# A nanobody against a bacterial C_GCAxxG_C_C family protein

The surface this nanobody covers is a patchwork of helices and loops on a bacterial C_GCAxxG_C_C family protein. One side presents a proline, a tryptophan and an isoleucine flanked by charged residues, and the other a glycine-serine-cysteine loop beside a helical glutamate. All structures and effects here come from a predictive model, so real binding may differ.

Target: MDAKKAVKRHLMRGSCCSEALIRFGLELLQEDEDERLTSAASALCNGMFSGGVCGGLTGGCLLLGMVDRSAAPELCQEFCEWFEVTFASQYASIHCRDILGEDPWNKIERCQPMIMEIADKCQELLVEHGLIEEVEG

Starting nanobody: QVQLVESGGGLVQPGGSLRLSCVDSRSNYFVLQSNWYRQAPGKERELVAALNDGGRTGYADSVKGRFTISRDNAKNTVYLQMRDLKPEDTAVYYCNLDYASREDVDPWGQGTQVTVSS

The two are predicted to dock like this:
Amino acid sequence: MDAKKAVKRHLMRGSCCSEALIRFGLELLQEDEDERLTSAASALCNGMFSGGVCGGLTGGCLLLGMVDRSAAPELCQEFCEWFEVTFASQYASIHCRDILGEDPWNKIERCQPMIMEIADKCQELLVEHGLIEEVEG
Amino acid sequence: QVQLVESGGGLVQPGGSLRLSCVDSRSNYFVLQSNWYRQAPGKERELVAALNDGGRTGYADSVKGRFTISRDNAKNTVYLQMRDLKPEDTAVYYCNLDYASREDVDPWGQGTQVTVSS
């Protein structure tokens, strides 16, 4: 599916970063809404509401783990390596406070595009590992 | 439970001014960032102005120098002062607040219509 558009829709409807990724994950798996799961995921947003580890990074790991527990260690290692190369090198940190910095517009210029790329990457990893099928266009 | 009420919209001539208000009825929540979005017919909502808890502001390029976001903590109110309004500013304007904790409520208010026409 178009992962970037799907997760952007969840963000624009009010889901925060890790929560939006889990809602995307449920949609990707064609599963019903799961309020306990999305509520739990929301606790990771805004770096656990303390500027800690990016909610996109932790939310991506939750997404991969919710699909297949036994594959999660390998998937999360690949995902975290990709995240480090793609974003952490650019912002010199994996922490929400450092990625956002002092400019409130970074929510749109950095975080929203990053969450969209994370959704796309997680879908790519899941397809490559045979855990989901890519819908033919 | 979070309830956001936007007000201050209306019909105004090009070049005119309006001041929008957004009242947060739940005064005991800490706000990390206050945002104003707008949505014109047939378009996606777009972020127009933002103010973080450190007092830093950001604006869409289309409104820089014309719009000013501010907050009055004593009144739990966020403002959007709009000056030199143009027809392309016509939209429904929404307040959106990023809280330190999230309640199980819709983060959007009803919005307030701003219409700029001659």

Numbering is sequential along each chain rather than by antibody convention. Initially, the binder's CDR2 and nearby framework cover target Glu102, Pro104, Trp105 and Ile108, while CDR3 reaches Gly14, Glu19 and Lys107. Each trial modifies the current lead, the best design so far.

## p.Arg56Tyr

The binder's Arg56, in CDR2, packs against target Glu102. Tyrosine here is predicted to improve binding, and the variant becomes the current lead. The new residue keeps the packing and adds a hydrogen bond to Glu102, a combination that probably explains the gain.

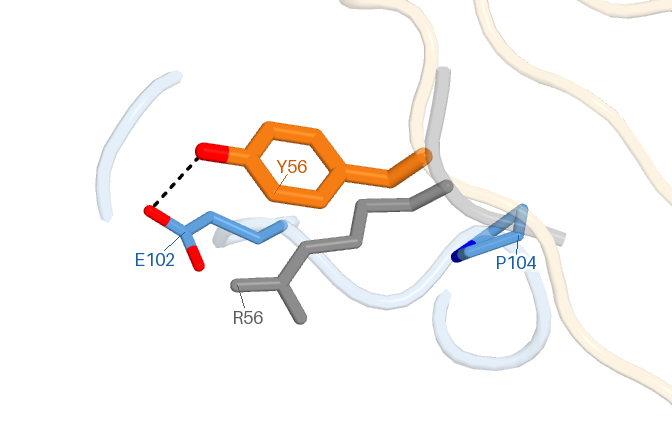
p.Arg56Tyr beside target Glu102 and Pro104, with the old side chain gray, the new one orange and target residues blue. These views use one predicted model apiece and draw its polar contacts as dashes; a bond that most other predictions lack is treated as absent in the text.

## p.Ala100Gly/p.Ser101Gly

In CDR3, Ala100 rests on target Phe49 and Ser101 grazes Glu19. Predicted affinity rises, and both replacements are carried forward. Gly100 brushes target Cys16, Asn46 and Phe49, while Gly101 skims Gly14, Ser15, Cys16 and Glu19. Glycine's small size and backbone freedom may let the loop settle better, though the individual contributions are unknown.

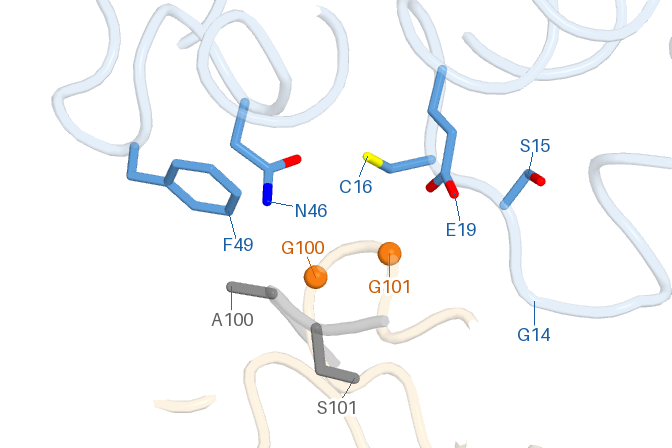
p.Ala100Gly/p.Ser101Gly with target Gly14, Ser15, Cys16, Glu19, Asn46 and Phe49.

## p.Ser34Ala/p.Arg102Gly

Ser34 in CDR1 makes no persistent contact. The binder's Arg102 in CDR3, originally salt-bridged to target Glu19, now only brushes Gly14. The pair is predicted to be beneficial and joins the current lead. Ala34 also lacks steady contact, but Gly102 hydrogen-bonds to Glu19 through its backbone. Shedding the long side chain may let the main chain approach, although Ala34 could also contribute.

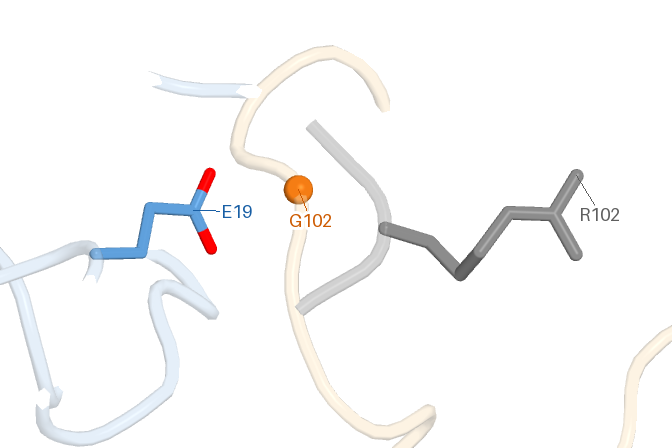
p.Arg102Gly beside target Glu19.

## p.Tyr59Leu

Tyr59 in CDR2 makes glancing contact with target Trp105. Leucine is predicted to be neutral and is not kept. It touches Trp105 just as lightly, suggesting that the aromatic ring adds little.

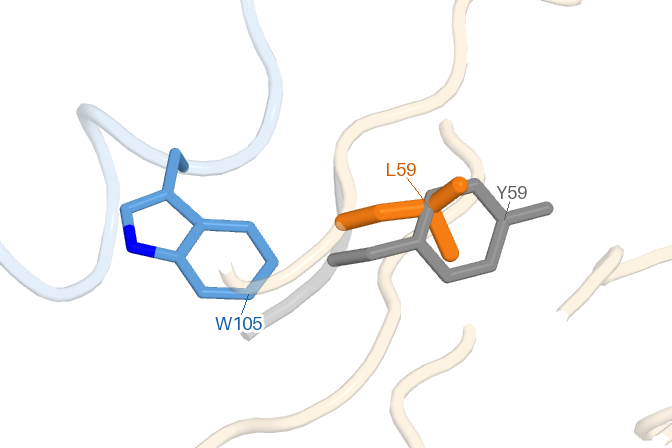
p.Tyr59Leu near target Trp105.

## p.Phe30Arg/p.Tyr59Leu

Here the replacement of Tyr59, at the edge of target Trp105, is joined by one at CDR1 Phe30, which has no steady partner. Predicted affinity is essentially unchanged, so the current lead stands. Arg30 finds no partner either, and Leu59 remains peripheral.

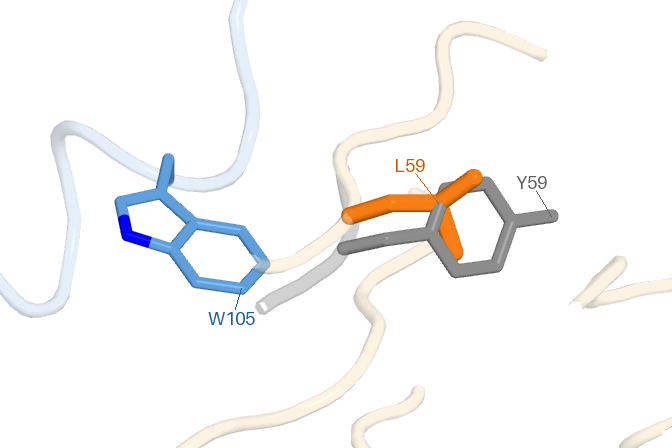
p.Tyr59Leu and target Trp105 in the double variant.

## p.Leu32Met/p.Gly58Asp

Leu32 in CDR1 lightly touches target Asn46, Phe49 and Lys107, and Gly58 in CDR2 skims Pro104 and Trp105. Together the replacements are predicted to impair binding severely, and they are discarded. No reliable binding arrangement emerges. Aspartate may crowd the proline and tryptophan, but this trial cannot separate its effect from methionine's.

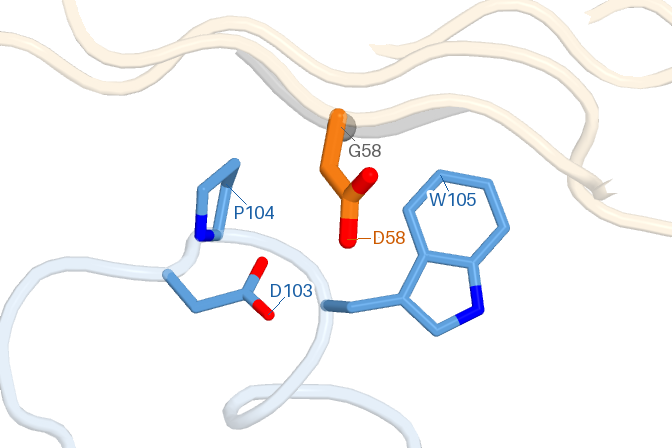
p.Gly58Asp, overlaid on the earlier design's pose, with target Asp103, Pro104 and Trp105.

## p.Gly101Ala/p.Gly102Ala

The binder's Gly101 lies lightly along target Gly14 to Cys16 and Glu19, while Gly102 makes the backbone hydrogen bond to Glu19. With alanines, predicted affinity falls sharply, and the glycines stay.

Ala101 packs on target Phe49 and binder Pro107 gains contact with Gly14, but Ala102 has no steady partner. The binder's Glu103 also loses its hydrogen bonds to His10 and Ser15 and its packing on Arg13. The added methyl groups apparently rearrange the loop at the expense of its polar contacts.

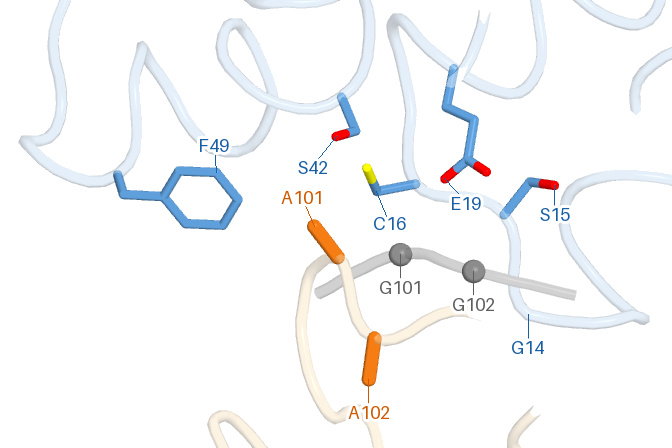
p.Gly101Ala/p.Gly102Ala with target Gly14, Ser15, Cys16, Glu19, Ser42 and Phe49.

## p.Tyr56Lys

The binder's Tyr56 packs on target Glu102 and hydrogen-bonds to it. Lysine is predicted to be tolerated, without an advantage, so tyrosine remains. Lys56 keeps the packing and forms a salt bridge to Glu102. However, binder Ala50 loses its packing on Trp105, and Asn52 its hydrogen bond to the Glu102 backbone, which may cancel the benefit.

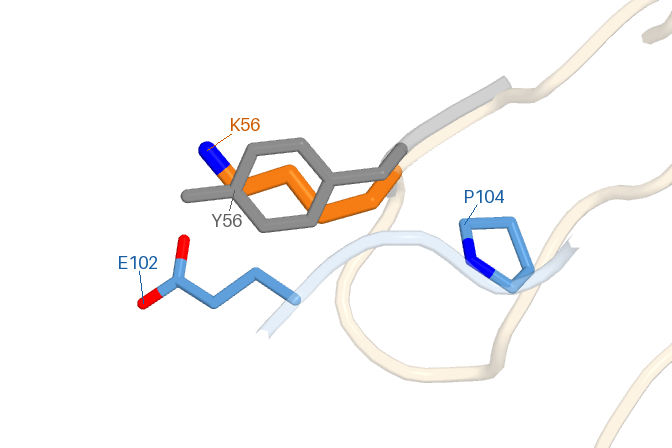
p.Tyr56Lys beside target Glu102 and Pro104.

## p.Asp98Asn/p.Gly102His

In CDR3, Asp98 forms a salt bridge with target Lys107, and the Gly102 backbone bonds to Glu19. This combination is predicted to be strongly deleterious and is dropped. Uncharged Asn98 only grazes Lys107, and His102 only grazes Gly14 and Glu19. Binder Pro107 gains packing on Gly14, but this seems poor compensation for the lost polar anchors, either of which could be decisive.

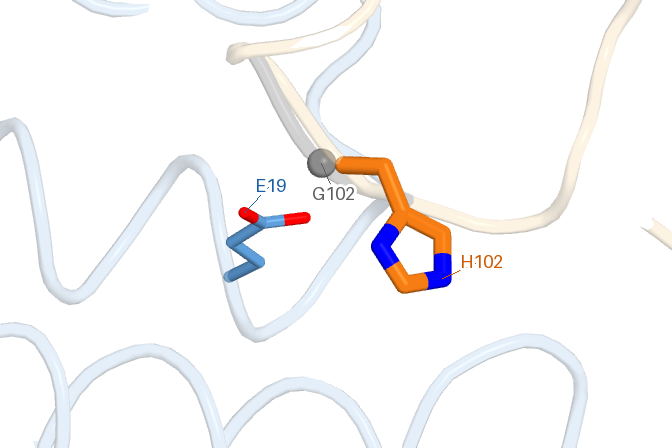
p.Gly102His beside target Glu19.

## p.Tyr56Arg/p.Asp98Ser

These replacements affect the binder's Tyr56, bonded to target Glu102, and Asp98, paired with Lys107. Predicted affinity is much lower, and neither is kept.

Arg56 makes a salt bridge with Glu102, but Ser98 scarcely reaches Lys107 and the binder shifts. Its Gly102 lets go of Glu19, and its Glu103 loses the His10 hydrogen bond and Arg13 packing. Asp98 may therefore help position CDR3, although restoring arginine, already less favorable than tyrosine, could share the blame.

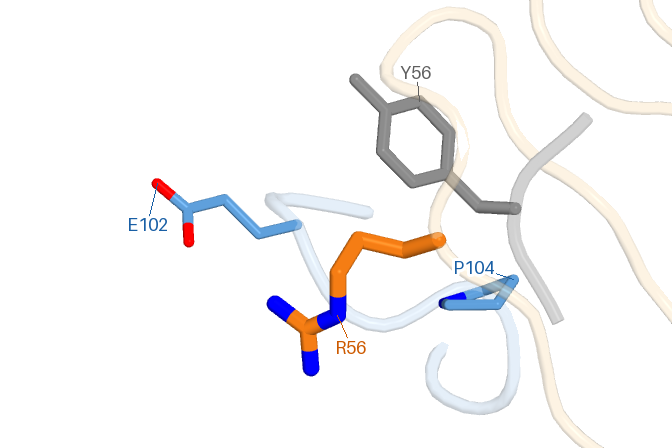
p.Tyr56Arg with target Glu102 and Pro104.

## p.Phe30Arg

The binder's Phe30, which has no lasting target contact, is now replaced alone. The change is predicted to be neutral and is not adopted. Arginine likewise engages nothing, consistent with a position outside the interface.

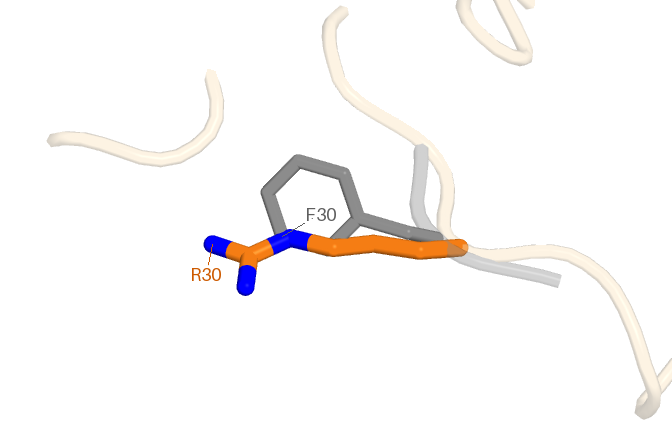
p.Phe30Arg, with no target residue close enough to draw.

## p.Leu32Phe/p.Gly102Glu

The binder's Leu32 brushes target Asn46, Phe49 and Lys107, while Gly102 holds Glu19 through its backbone. The double replacement is predicted to be highly damaging, leaving the current lead in place. Phe32 packs on Phe49, but the binder's new Glu102 merely skirts Arg13, Gly14 and Glu19, without the hydrogen bond. A carboxylate near Glu19 is plausibly repelled, though the bulkier Phe32 may also cost something.

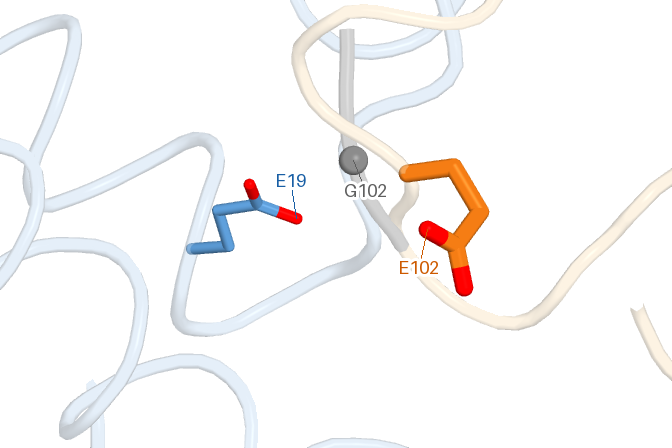
p.Gly102Glu beside target Glu19.

## p.Gln33Glu

Gln33 in CDR1 packs on target Pro104 and hydrogen-bonds to its backbone. Glutamate is predicted to impair binding, so glutamine is retained.

Glu33 forms a salt bridge with Lys107 instead, while binder Ala50 loses packing on Trp105 and Asn52 on Pro104. Glutamine's amide can donate a hydrogen bond to a backbone carbonyl, which a carboxylate cannot. The new charge pair probably fails to repay that loss and the looser fit.

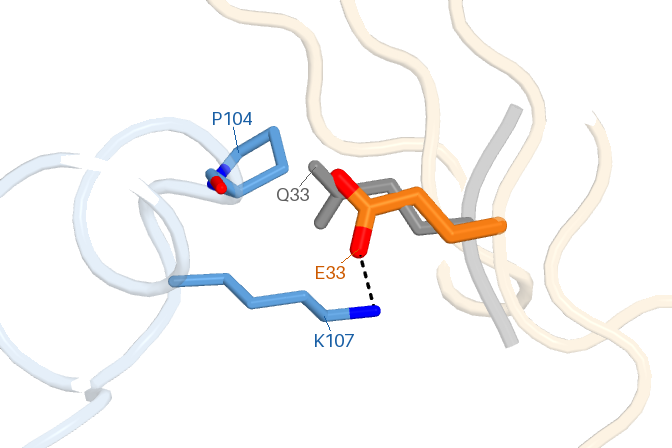
p.Gln33Glu with target Pro104 and Lys107.

## p.Thr57Val

Thr57 in CDR2 sits at the fringe of target Pro104. Predicted affinity hardly moves with valine, which is not carried forward. The similarly shaped side chain keeps the same faint contact, so the hydroxyl appears dispensable.

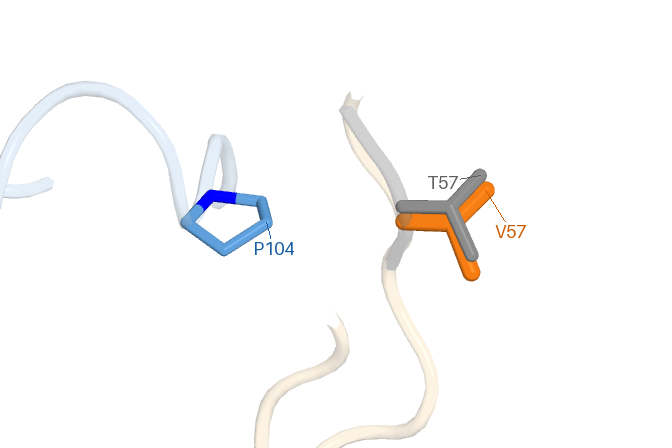
p.Thr57Val near target Pro104.

## p.Gly58Glu/p.Gly100Ala

The binder's Gly58 lies lightly against target Pro104 and Trp105, and Gly100 against Cys16, Asn46 and Phe49. Predicted affinity falls steeply, and the variant is set aside. The model cannot place it with confidence. Since earlier designs docked with Ala100, Glu58 is the likelier cause, though it is not isolated here.

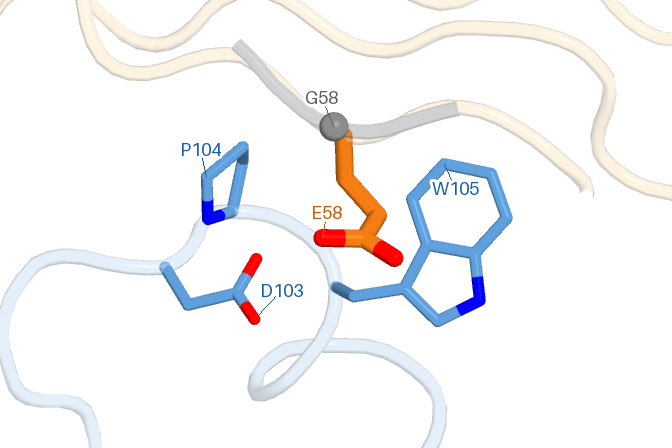
p.Gly58Glu, overlaid on the earlier design's pose, with target Asp103, Pro104 and Trp105.

## p.Gly58Asp

This time the binder's Gly58, next to target Pro104 and Trp105, changes alone. Aspartate is predicted to be severely deleterious and is rejected. Again no dependable pose appears, so this replacement could by itself account for the earlier result with p.Leu32Met. Crowding is one possible cause, and repulsion from nearby target Asp103 another.

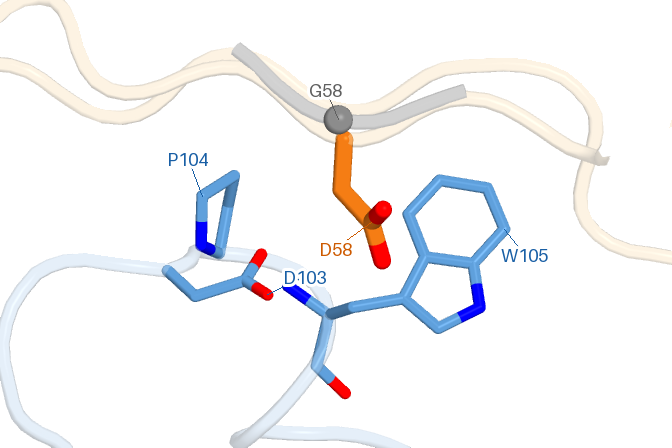
p.Gly58Asp alone, overlaid on the earlier design's pose, with target Asp103, Pro104 and Trp105.

## p.Gly58Asn

Asparagine, aspartate's uncharged counterpart, replaces the same binder glycine beside target Pro104 and Trp105. Predicted affinity is far lower, and Gly58 stays. The placement is again uncertain, so charge alone cannot explain these losses. More likely there is no room for a side chain, or the backbone needs a conformation that favors glycine.

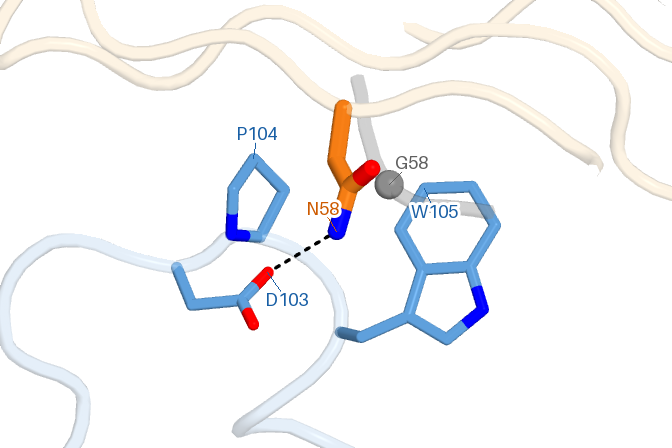
p.Gly58Asn with target Asp103, Pro104 and Trp105.

## The final design

The best design carries p.Ser34Ala/p.Arg56Tyr/p.Ala100Gly/p.Ser101Gly/p.Arg102Gly. Its predicted affinity is much higher than that of the starting nanobody, and its interface is modelled with confidence.

Final nanobody: QVQLVESGGGLVQPGGSLRLSCVDSRSNYFVLQANWYRQAPGKERELVAALNDGGYTGYADSVKGRFTISRDNAKNTVYLQMRDLKPEDTAVYYCNLDYGGGEDVDPWGQGTQVTVSS

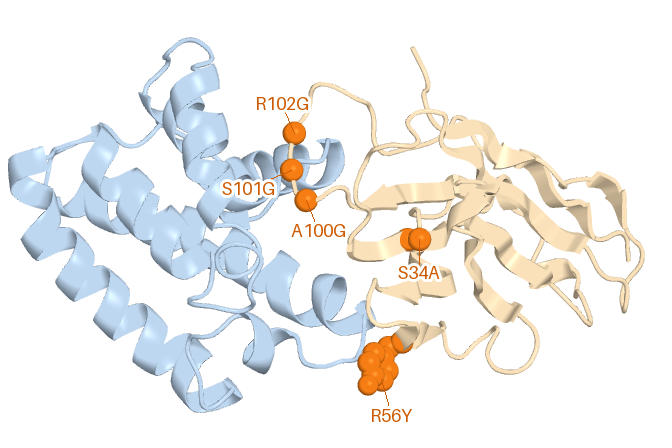
The final complex, with the target pale blue, the binder pale orange and side chains that differ from the start as orange spheres.

## What this target wants

Around target Pro104, Trp105 and Ile108, the predictions favor a close fit from binder Leu47, Ala50 and Ala60, with glycine at 58. The amides of binder Gln33 and Asn52 bond to the target backbone at Pro104 and Glu102. At binder position 56, tyrosine and lysine serve about equally against Glu102.

In CDR3, they favor an acidic residue at 98 facing target Lys107 and glycines at 100 to 102, with the Gly102 backbone bonded to Glu19. Binder Glu103 then hydrogen-bonds to His10 and Ser15 and pairs with Arg23, while Pro107 packs on Arg13 and Trp108 bonds to the Met12 backbone. Binder positions 30, 57 and 59 tolerate the replacements tried.

The changes to avoid are aspartate, asparagine and probably other side chains at 58, and glutamate at 33. Neutralizing Asp98 or enlarging the CDR3 glycines also looks unfavorable, although that evidence comes from paired replacements.